# Shaping a minibinder for NusG

The target is the bacterial transcription termination/antitermination protein NusG.

Target sequence: MADRNWYLLHTYSGAEEKARNNLEQKVKTLALTDRVFSVVLPVDNKVIIKNGERKVKQEKVYPGYLVVEMIMDDETWNVVTHTPGILGFVGNYGKPIPLSDEEVERIIKNRVSEEEAVAKLHFEVGDTVQIIGGPFDGMQGKVESISPEKEKTRIRLMMFGREMPVEIDFGFIKKI

Starting binder: SLPTREELIAMARELVEQAPNLSTEEILRRMRRILEIVDLIGDPKVDAAIAEIMPLVANYLMEQVERERERANQ

Folding the sequences together gives this model.
């Protein structure tokens, strides 16, 4: 499909979910599902400590923006731009610019899923955990302590044949 | 020619100071080399000194991962 691309939409900050829901509903009502495929609010899932409990919280990575996968034509452009809560397409001089493959990777595909965040809620002192991402990806260690107020875990990481104490954000480890 | 005990400890401290000017690959290569020499020397005092220093390098690398993710989100 020659014109199927991802585009960035500007919305009012704080109204992103409503704008997404409005557009999704409008696409269904106008039978445009064969040309408007996805409307995404980019979020990361993060573990927080609230009232002594570990909870998953969604954080908006780009407040005031949505991303849409669509075929660009006069009808789809008009529907998107007249959807309540959508200010317009991001682009040069009002002309929508499709996201590059690198931008799609960064904005959409490299996100912390709910499943990844939930897995982190189930570890405690003494558990063996694995590092997710970065230069130590896949390395394992034993949880020595947890600092909920700092959102950090101290682990004894096995590295180059030695144990090494490292403090890691909750978001970069999982129980194994 | 192996470094002296004092030279090895100085190498580790220099790695902490130089880390911002080095690639991740170079940092890991130097960490590995320092730890290999620690094993060859086999001195508990050197072991203890290096065990206090190397976590600083490892934590620096983890902080860089977090910083890079934050920049990608802007």
């Amino acid at each position: 499909m020659a014109d199927r691309n991802w585009y960035l939409l500007h919305t009012y900050s704080g109204a992103e979910e409503k704008a997404r829901n409005n557009l999704e509903q409008k696409v269904k009502t106008l039978a445009l599902t064969d040309r408007v495929f996805s409307v995404v609010l980019p979020v990361d899932n993060k573990v927080i400590i609230k009232n002594g409990e570990r909870k998953v919280k969604q954080e908006k990575v780009y407040p005031g923006y949505l991303v849409v996968e669509m075929i660009m034509d006069d009808e789809t452009w008009n529907v998107v731009t007249h959807t309540p809560g959508i200010l317009g397409f991001v682009g040069n001089y009002g002309k929508p610019i499709p996201l590059s493959d690198e931008e799609v990777e960064r904005i959409i595909k490299n996100r912390v899923s709910e499943e990844e965040a939930v897995a982190k809620l189930h570890f405690e002192v003494g558990d063996t955990v694995q590092i997710i991402g970065g230069p130590f990806d896949g390395m394992q260690g034993k949880v020595e302590s947890i600092s909920p107020e700092k959102e950090k875990t101290r682990i004894r990481l096995m590295m180059f044949g030695r144990e090494m104490p490292v403090e890691i954000d909750f978001g970069f480890i999982k129980k194994i | 020619s192996l470094p002296t005990r004092e030279e090895l400890i100085a190498m580790a401290r220099e790695l902490v100071e130089q880390a911002p000017n080095l690639s991740t690959e170079e940092i890991l290569r130097r960490m590995r080399r320092i730890l290999e020499i620690v094993d060859l020397i086999g001195d508990p005092k050197v072991d203890a000194a290096i065990a206090e220093i190397m976590p600083l390098v490892a934590n620096y690398l983890m902080e860089q991962v977090e910083r890079e993710r934050e920049r990608a989100n802007q």

All structures and binding outcomes here are computed rather than measured.

## Helix 3 and its neighbours

How does the variant with P55V, V65A and E66A bind compared with the starting design?

Result: It is predicted to bind more tightly and becomes the parent, the design that receives further edits. On binder helix 3, Val55 keeps target Pro165 but loses Met164, while both alanines still touch target Phe172. Removing Glu66 may relieve repulsion from the target's Asp169, though no edit is tested alone.

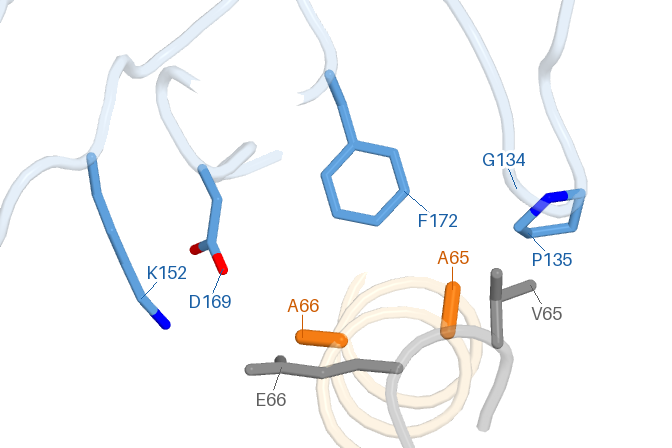
V65A and E66A near target Asp169 and Phe172, with old side chains gray, new ones orange and target residues blue. In every panel, a dashed line is a polar contact in that particular model; the discussion ignores those that don't recur across predictions.

Do M31I, D47Q and M62V make the binder stick better?

Result: No, predicted binding is far worse, with no reliable placement on the target. In the parent, Met31 grazes the target, Asp47 pairs with target Arg162, and Met62 nestles among target Pro135, Phe136, Ile168 and Phe172. Losing Asp47's charge or Met62's reach could each be costly.

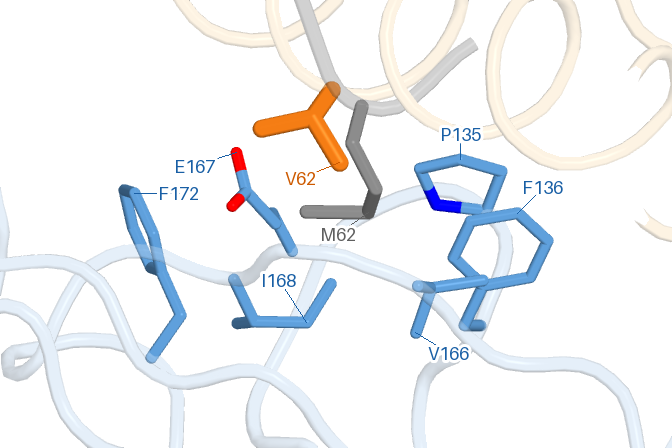
M62V beside target Pro135, Phe136, Ile168 and Phe172.

Would the variant with M31L, A66S and N73F bind less well than the parent?

Result: Yes, far less well in the prediction, which yields no trustworthy complex. The parent's Met31 only brushes the target, its Ala66 touches target Phe172, and its Asn73 has no lasting partner. These modest contacts do not explain the drop.

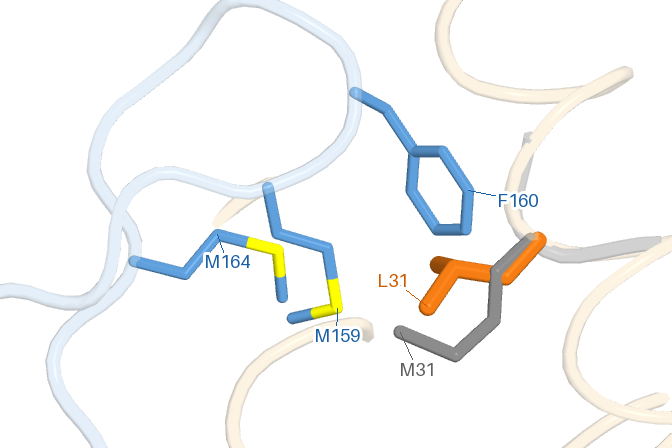
M31L, overlaid on the parent's pose, near target Met159, Phe160 and Met164.

Would D39E, L61F and A65K be worth keeping?

Result: No, predicted binding declines sharply, and the binder's placement becomes uncertain. The parent's Asp39 pairs with target Arg162, Leu61 rests on target Pro135 and Phe136, and Ala65 meets target Phe172. Every replacement is larger, so crowding is plausible.

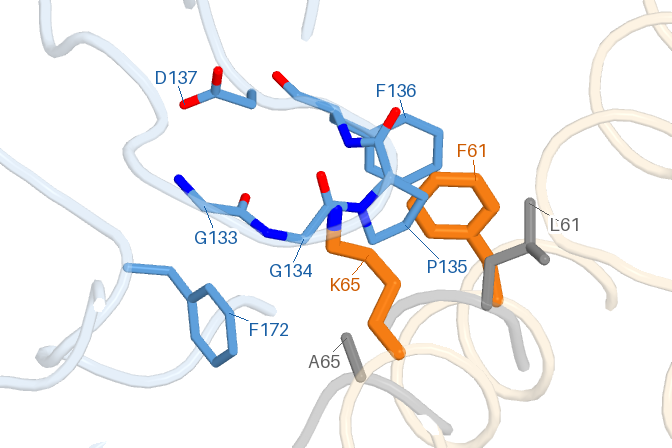
L61F and A65K, overlaid on the parent's pose, near target Pro135, Phe136 and Phe172.

## Around target Met164

Would the binder bind better or worse after Q18R, L35F and A58M?

Result: Better, as modelled, and this variant becomes the parent. Arg18, on binder helix 1, makes no stable target contact. Phe35, on helix 2, keeps target Phe160 and Arg162 and adds Met164, while Met58 adds target Met159 and Met164. Broader hydrophobic contact may help, but this variant cannot apportion the credit.

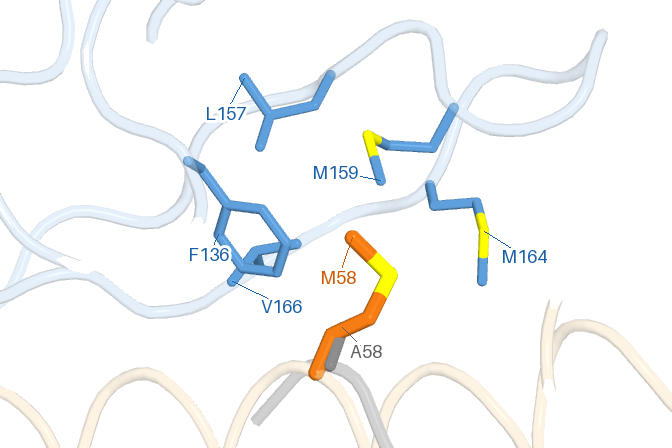
A58M among target Phe136, Met159, Met164 and Val166.

Do V16L, V55T and A66K weaken the interaction?

Result: No, the predicted interaction is essentially unaffected, so the parent stays. Binder position 16 remains off the interface, and Thr55 loses target Met164. Lys66 trades target Phe172 for a salt bridge with Asp169, but binder Glu63 also approaches that aspartate. Gains and losses may cancel.

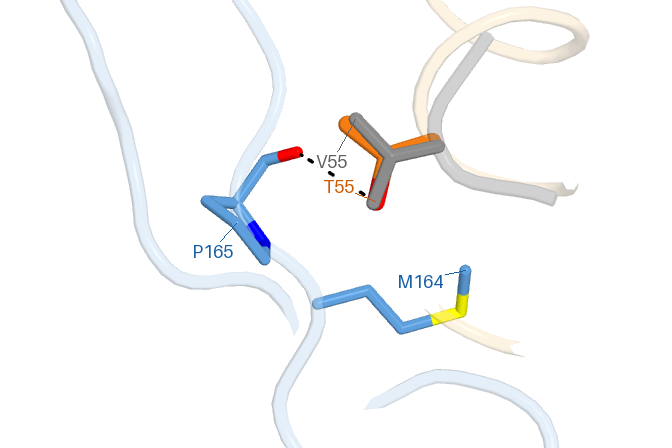
V55T beside target Met164 and Pro165.

How does the M58I variant compare with the parent?

Result: It is expected to bind about as well and is not adopted. Isoleucine touches the same target residues as methionine: Phe136, Met159, Met164 and Val166. The two hydrophobic side chains seem interchangeable here, even though binder Asn59 loses its hydrogen bond to the target.

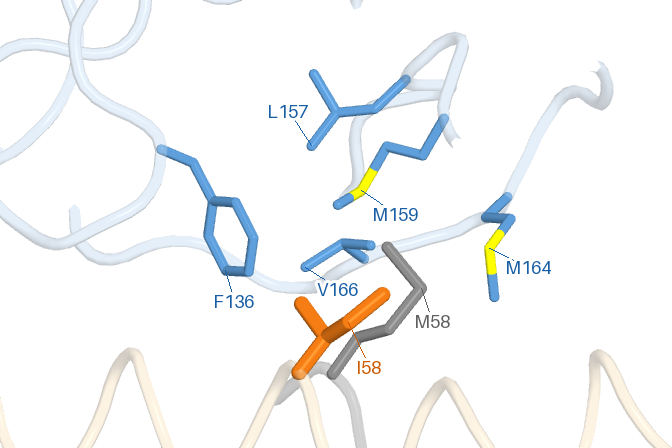
M58I among target Phe136, Met159, Met164 and Val166.

## From target Glu167 to Phe172

Do V55S, N59L and A66M help the binder stick?

Result: No, they make predicted binding worse. Ser55 loses target Met164, and Leu59's side chain cannot hydrogen-bond to the backbone of target Glu167 as asparagine does. Met66 adds contact with target Asp169. M58I tolerates both losses, so they alone seem insufficient to explain the decline.

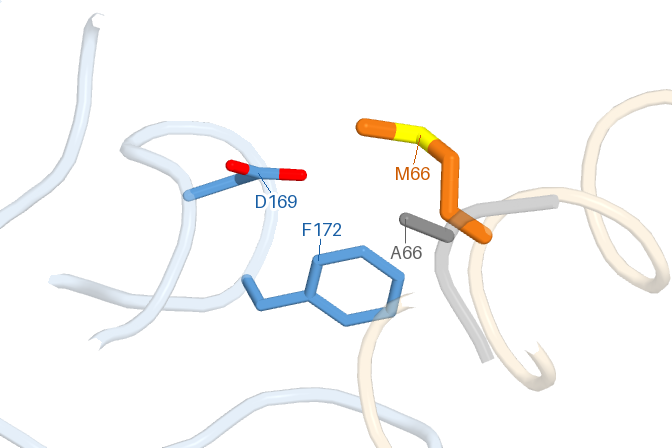
A66M beside target Asp169 and Phe172.

Would the A65H variant bind less well than the parent?

Result: Yes, less well, by prediction. Histidine keeps target Phe172, reaches Gly133 and Gly134, and hydrogen-bonds to the latter's backbone. However, binder Met62 loses target Phe172, and binder Arg69 loses its bond to the backbone of target Ile132. The larger ring apparently gains contacts at its neighbours' expense.

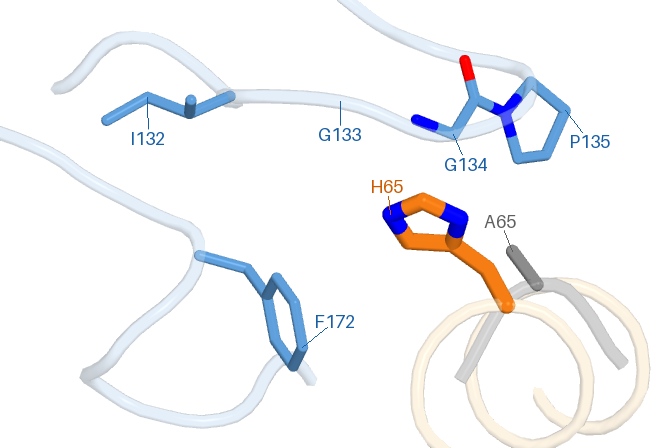
A65H near target Gly133, Gly134 and Phe172.

If D47Q, M54F and M62N were adopted, would they be worth keeping?

Result: No, computed binding declines steeply. Gln47 gives up the salt bridge to target Arg162, while Phe54, like methionine, only skims target Met164. Asn62 exchanges a hydrophobic cluster for a hydrogen bond to the backbone of target Glu167. Both variants that replace Asp47 and Met62 fare badly, but neither separates their roles.

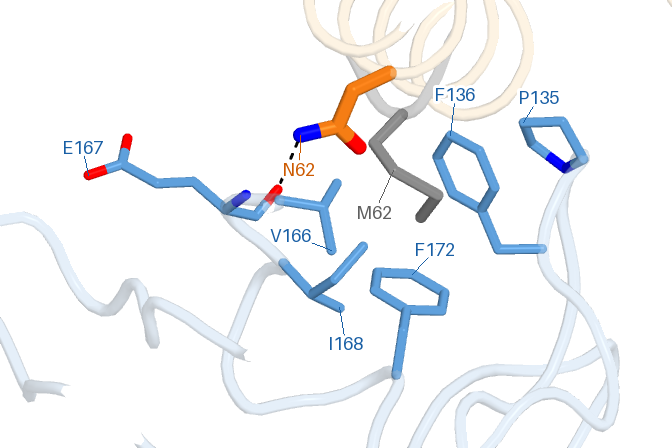
M62N near target Phe136, Glu167, Ile168 and Phe172.

## Helix 2 and target Arg162

Would binding be better or worse after D39W?

Result: Worse, according to the prediction. The binder's Asp39 forms a salt bridge with target Arg162, whereas tryptophan finds no lasting partner. This single edit suggests that charge pairing serves here better than bulk.

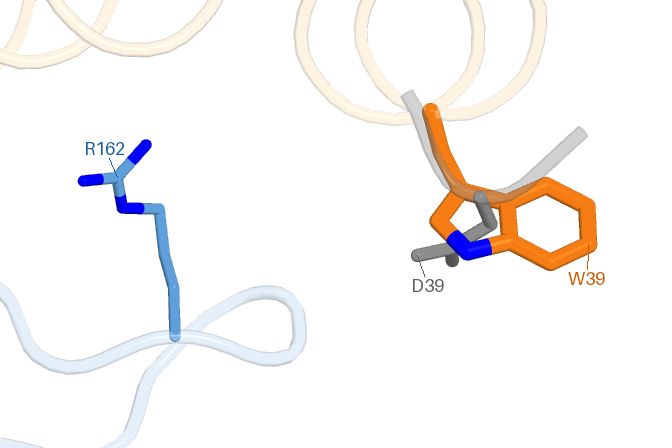
D39W near target Arg162.

Do R32K, F35L and A51G weaken the interaction?

Result: Yes, they weaken the modelled interaction. Lys32 still meets target Phe160, Leu35 keeps phenylalanine's partners, and Gly51 loses a faint contact with target Met164. Leucine may fill the space less well, or glycine may loosen helix 3.

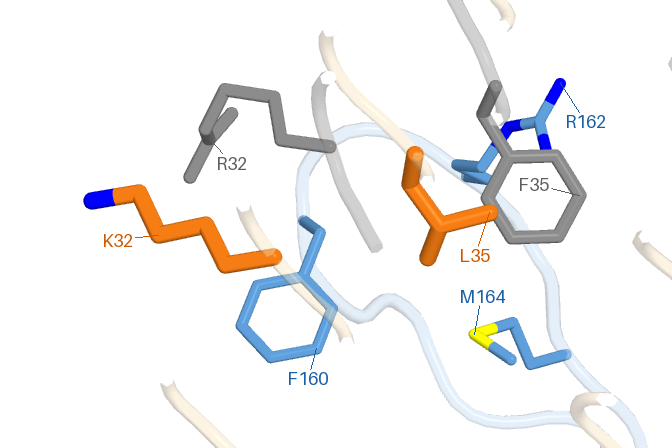
F35L and R32K beside target Phe160, Arg162 and Met164.

How does the F35M variant bind compared with the parent?

Result: It is predicted to bind much as the parent does, so Phe35 stays. Methionine keeps target Phe160 and Arg162 but loses Met164. A flexible hydrophobic chain can apparently stand in for the aromatic ring.

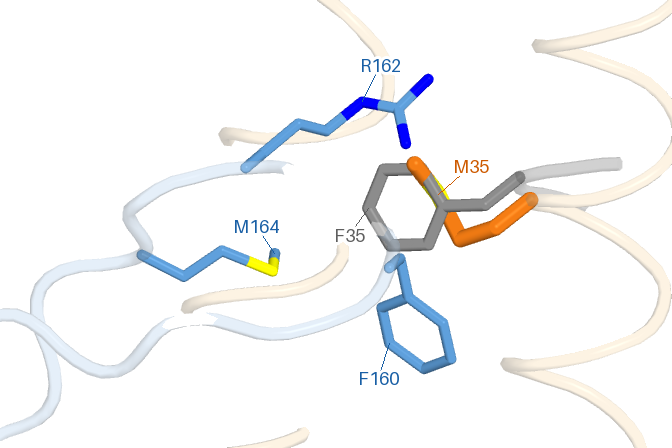
F35M beside target Phe160, Arg162 and Met164.

## The hydrophobic surface from target Phe136 to Phe160

Does M58A make the binder stick better?

Result: Yes, it improves predicted binding and gives the new parent. Alanine keeps target Phe136 and Val166 while giving up Met159 and Met164, and its small size may let helix 3 settle more comfortably. The earlier gain that included A58M therefore probably comes from L35F, since binder Arg18 lies off the interface.

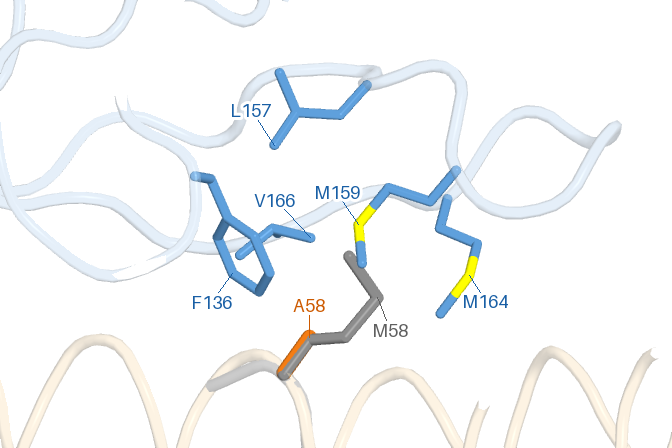
M58A among target Phe136, Met159, Met164 and Val166.

Would the A58R variant bind less well than this parent?

Result: Yes, predicted binding is far weaker, and no dependable bound arrangement emerges. The binder's Ala58 faces target Phe136 and Val166. Arginine would probably force a long, charged side chain into that nonpolar space.

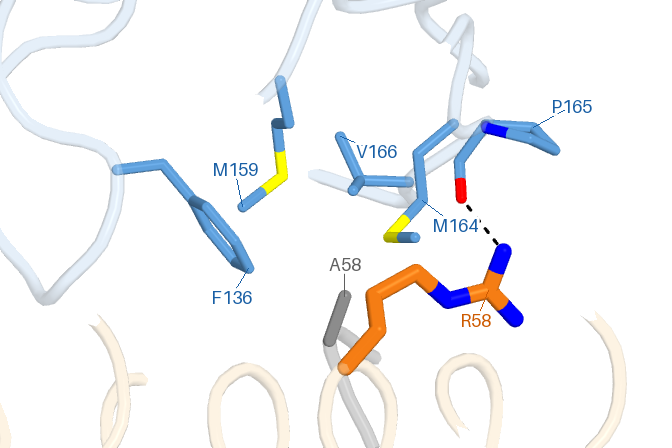
A58R near target Phe136, Met164 and Val166.

Would F35Y be worth keeping?

Result: No, predicted binding falls greatly. Tyrosine retains target Phe160, Arg162 and Met164, while binder Met31 gains contact with Met164 and binder Val55 loses it. These shifts hardly explain the fall. One possibility is that the added hydroxyl is buried without a hydrogen-bond partner.

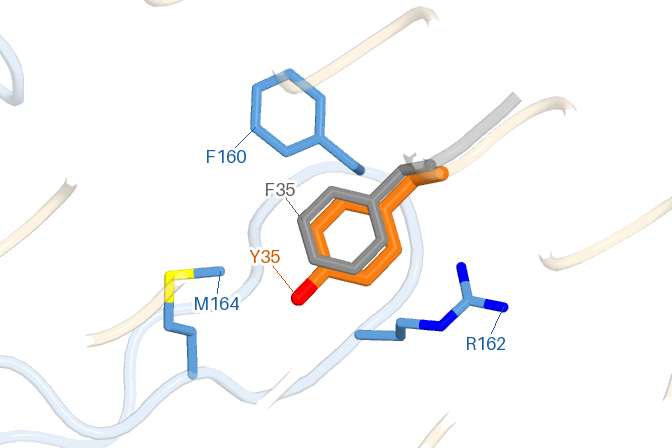
F35Y beside target Phe160, Arg162 and Met164.

## What NusG wants from a binder

The best design overall is the M58A variant, which differs from the start by Q18R, L35F, P55V, V65A and E66A. It is predicted to bind far better than the start, through a confidently modelled interface.

Final binder: SLPTREELIAMARELVERAPNLSTEEILRRMRRIFEIVDLIGDPKVDAAIAEIMVLVANYLMEQAARERERANQ

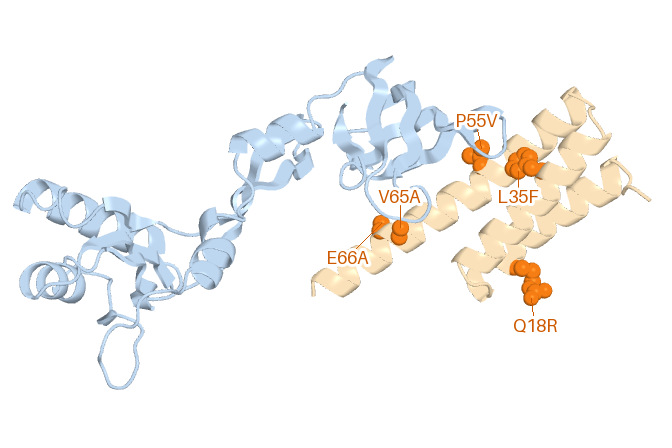
The final complex, with the target pale blue, the binder pale orange and side chains that differ from the start as orange spheres.

On binder helix 2, the predictions favor phenylalanine or methionine at position 35, against target Phe160 and Arg162. They also favor Asp39, which joins Asp47 of helix 3 in pairing with that arginine.

On binder helix 3, they favor a small alanine at position 58, facing target Phe136 and Val166, and another at 65, facing target Phe172. Hydrophobic Val55, Leu61 and Met62 extend the binder's packing, and an uncharged or positive position 66 avoids repelling target Asp169, though these preferences rest on combined edits. Binder Asn59 and Arg69 hydrogen-bond to the target backbone, and Glu63 pairs with target Lys152, but none is tested alone.

The predictions disfavor binder Tyr35, Trp39, Arg58 and His65, as well as the variants lacking both Asp47 and Met62. On this surface, they appear to reward a side chain's fit more than its reach.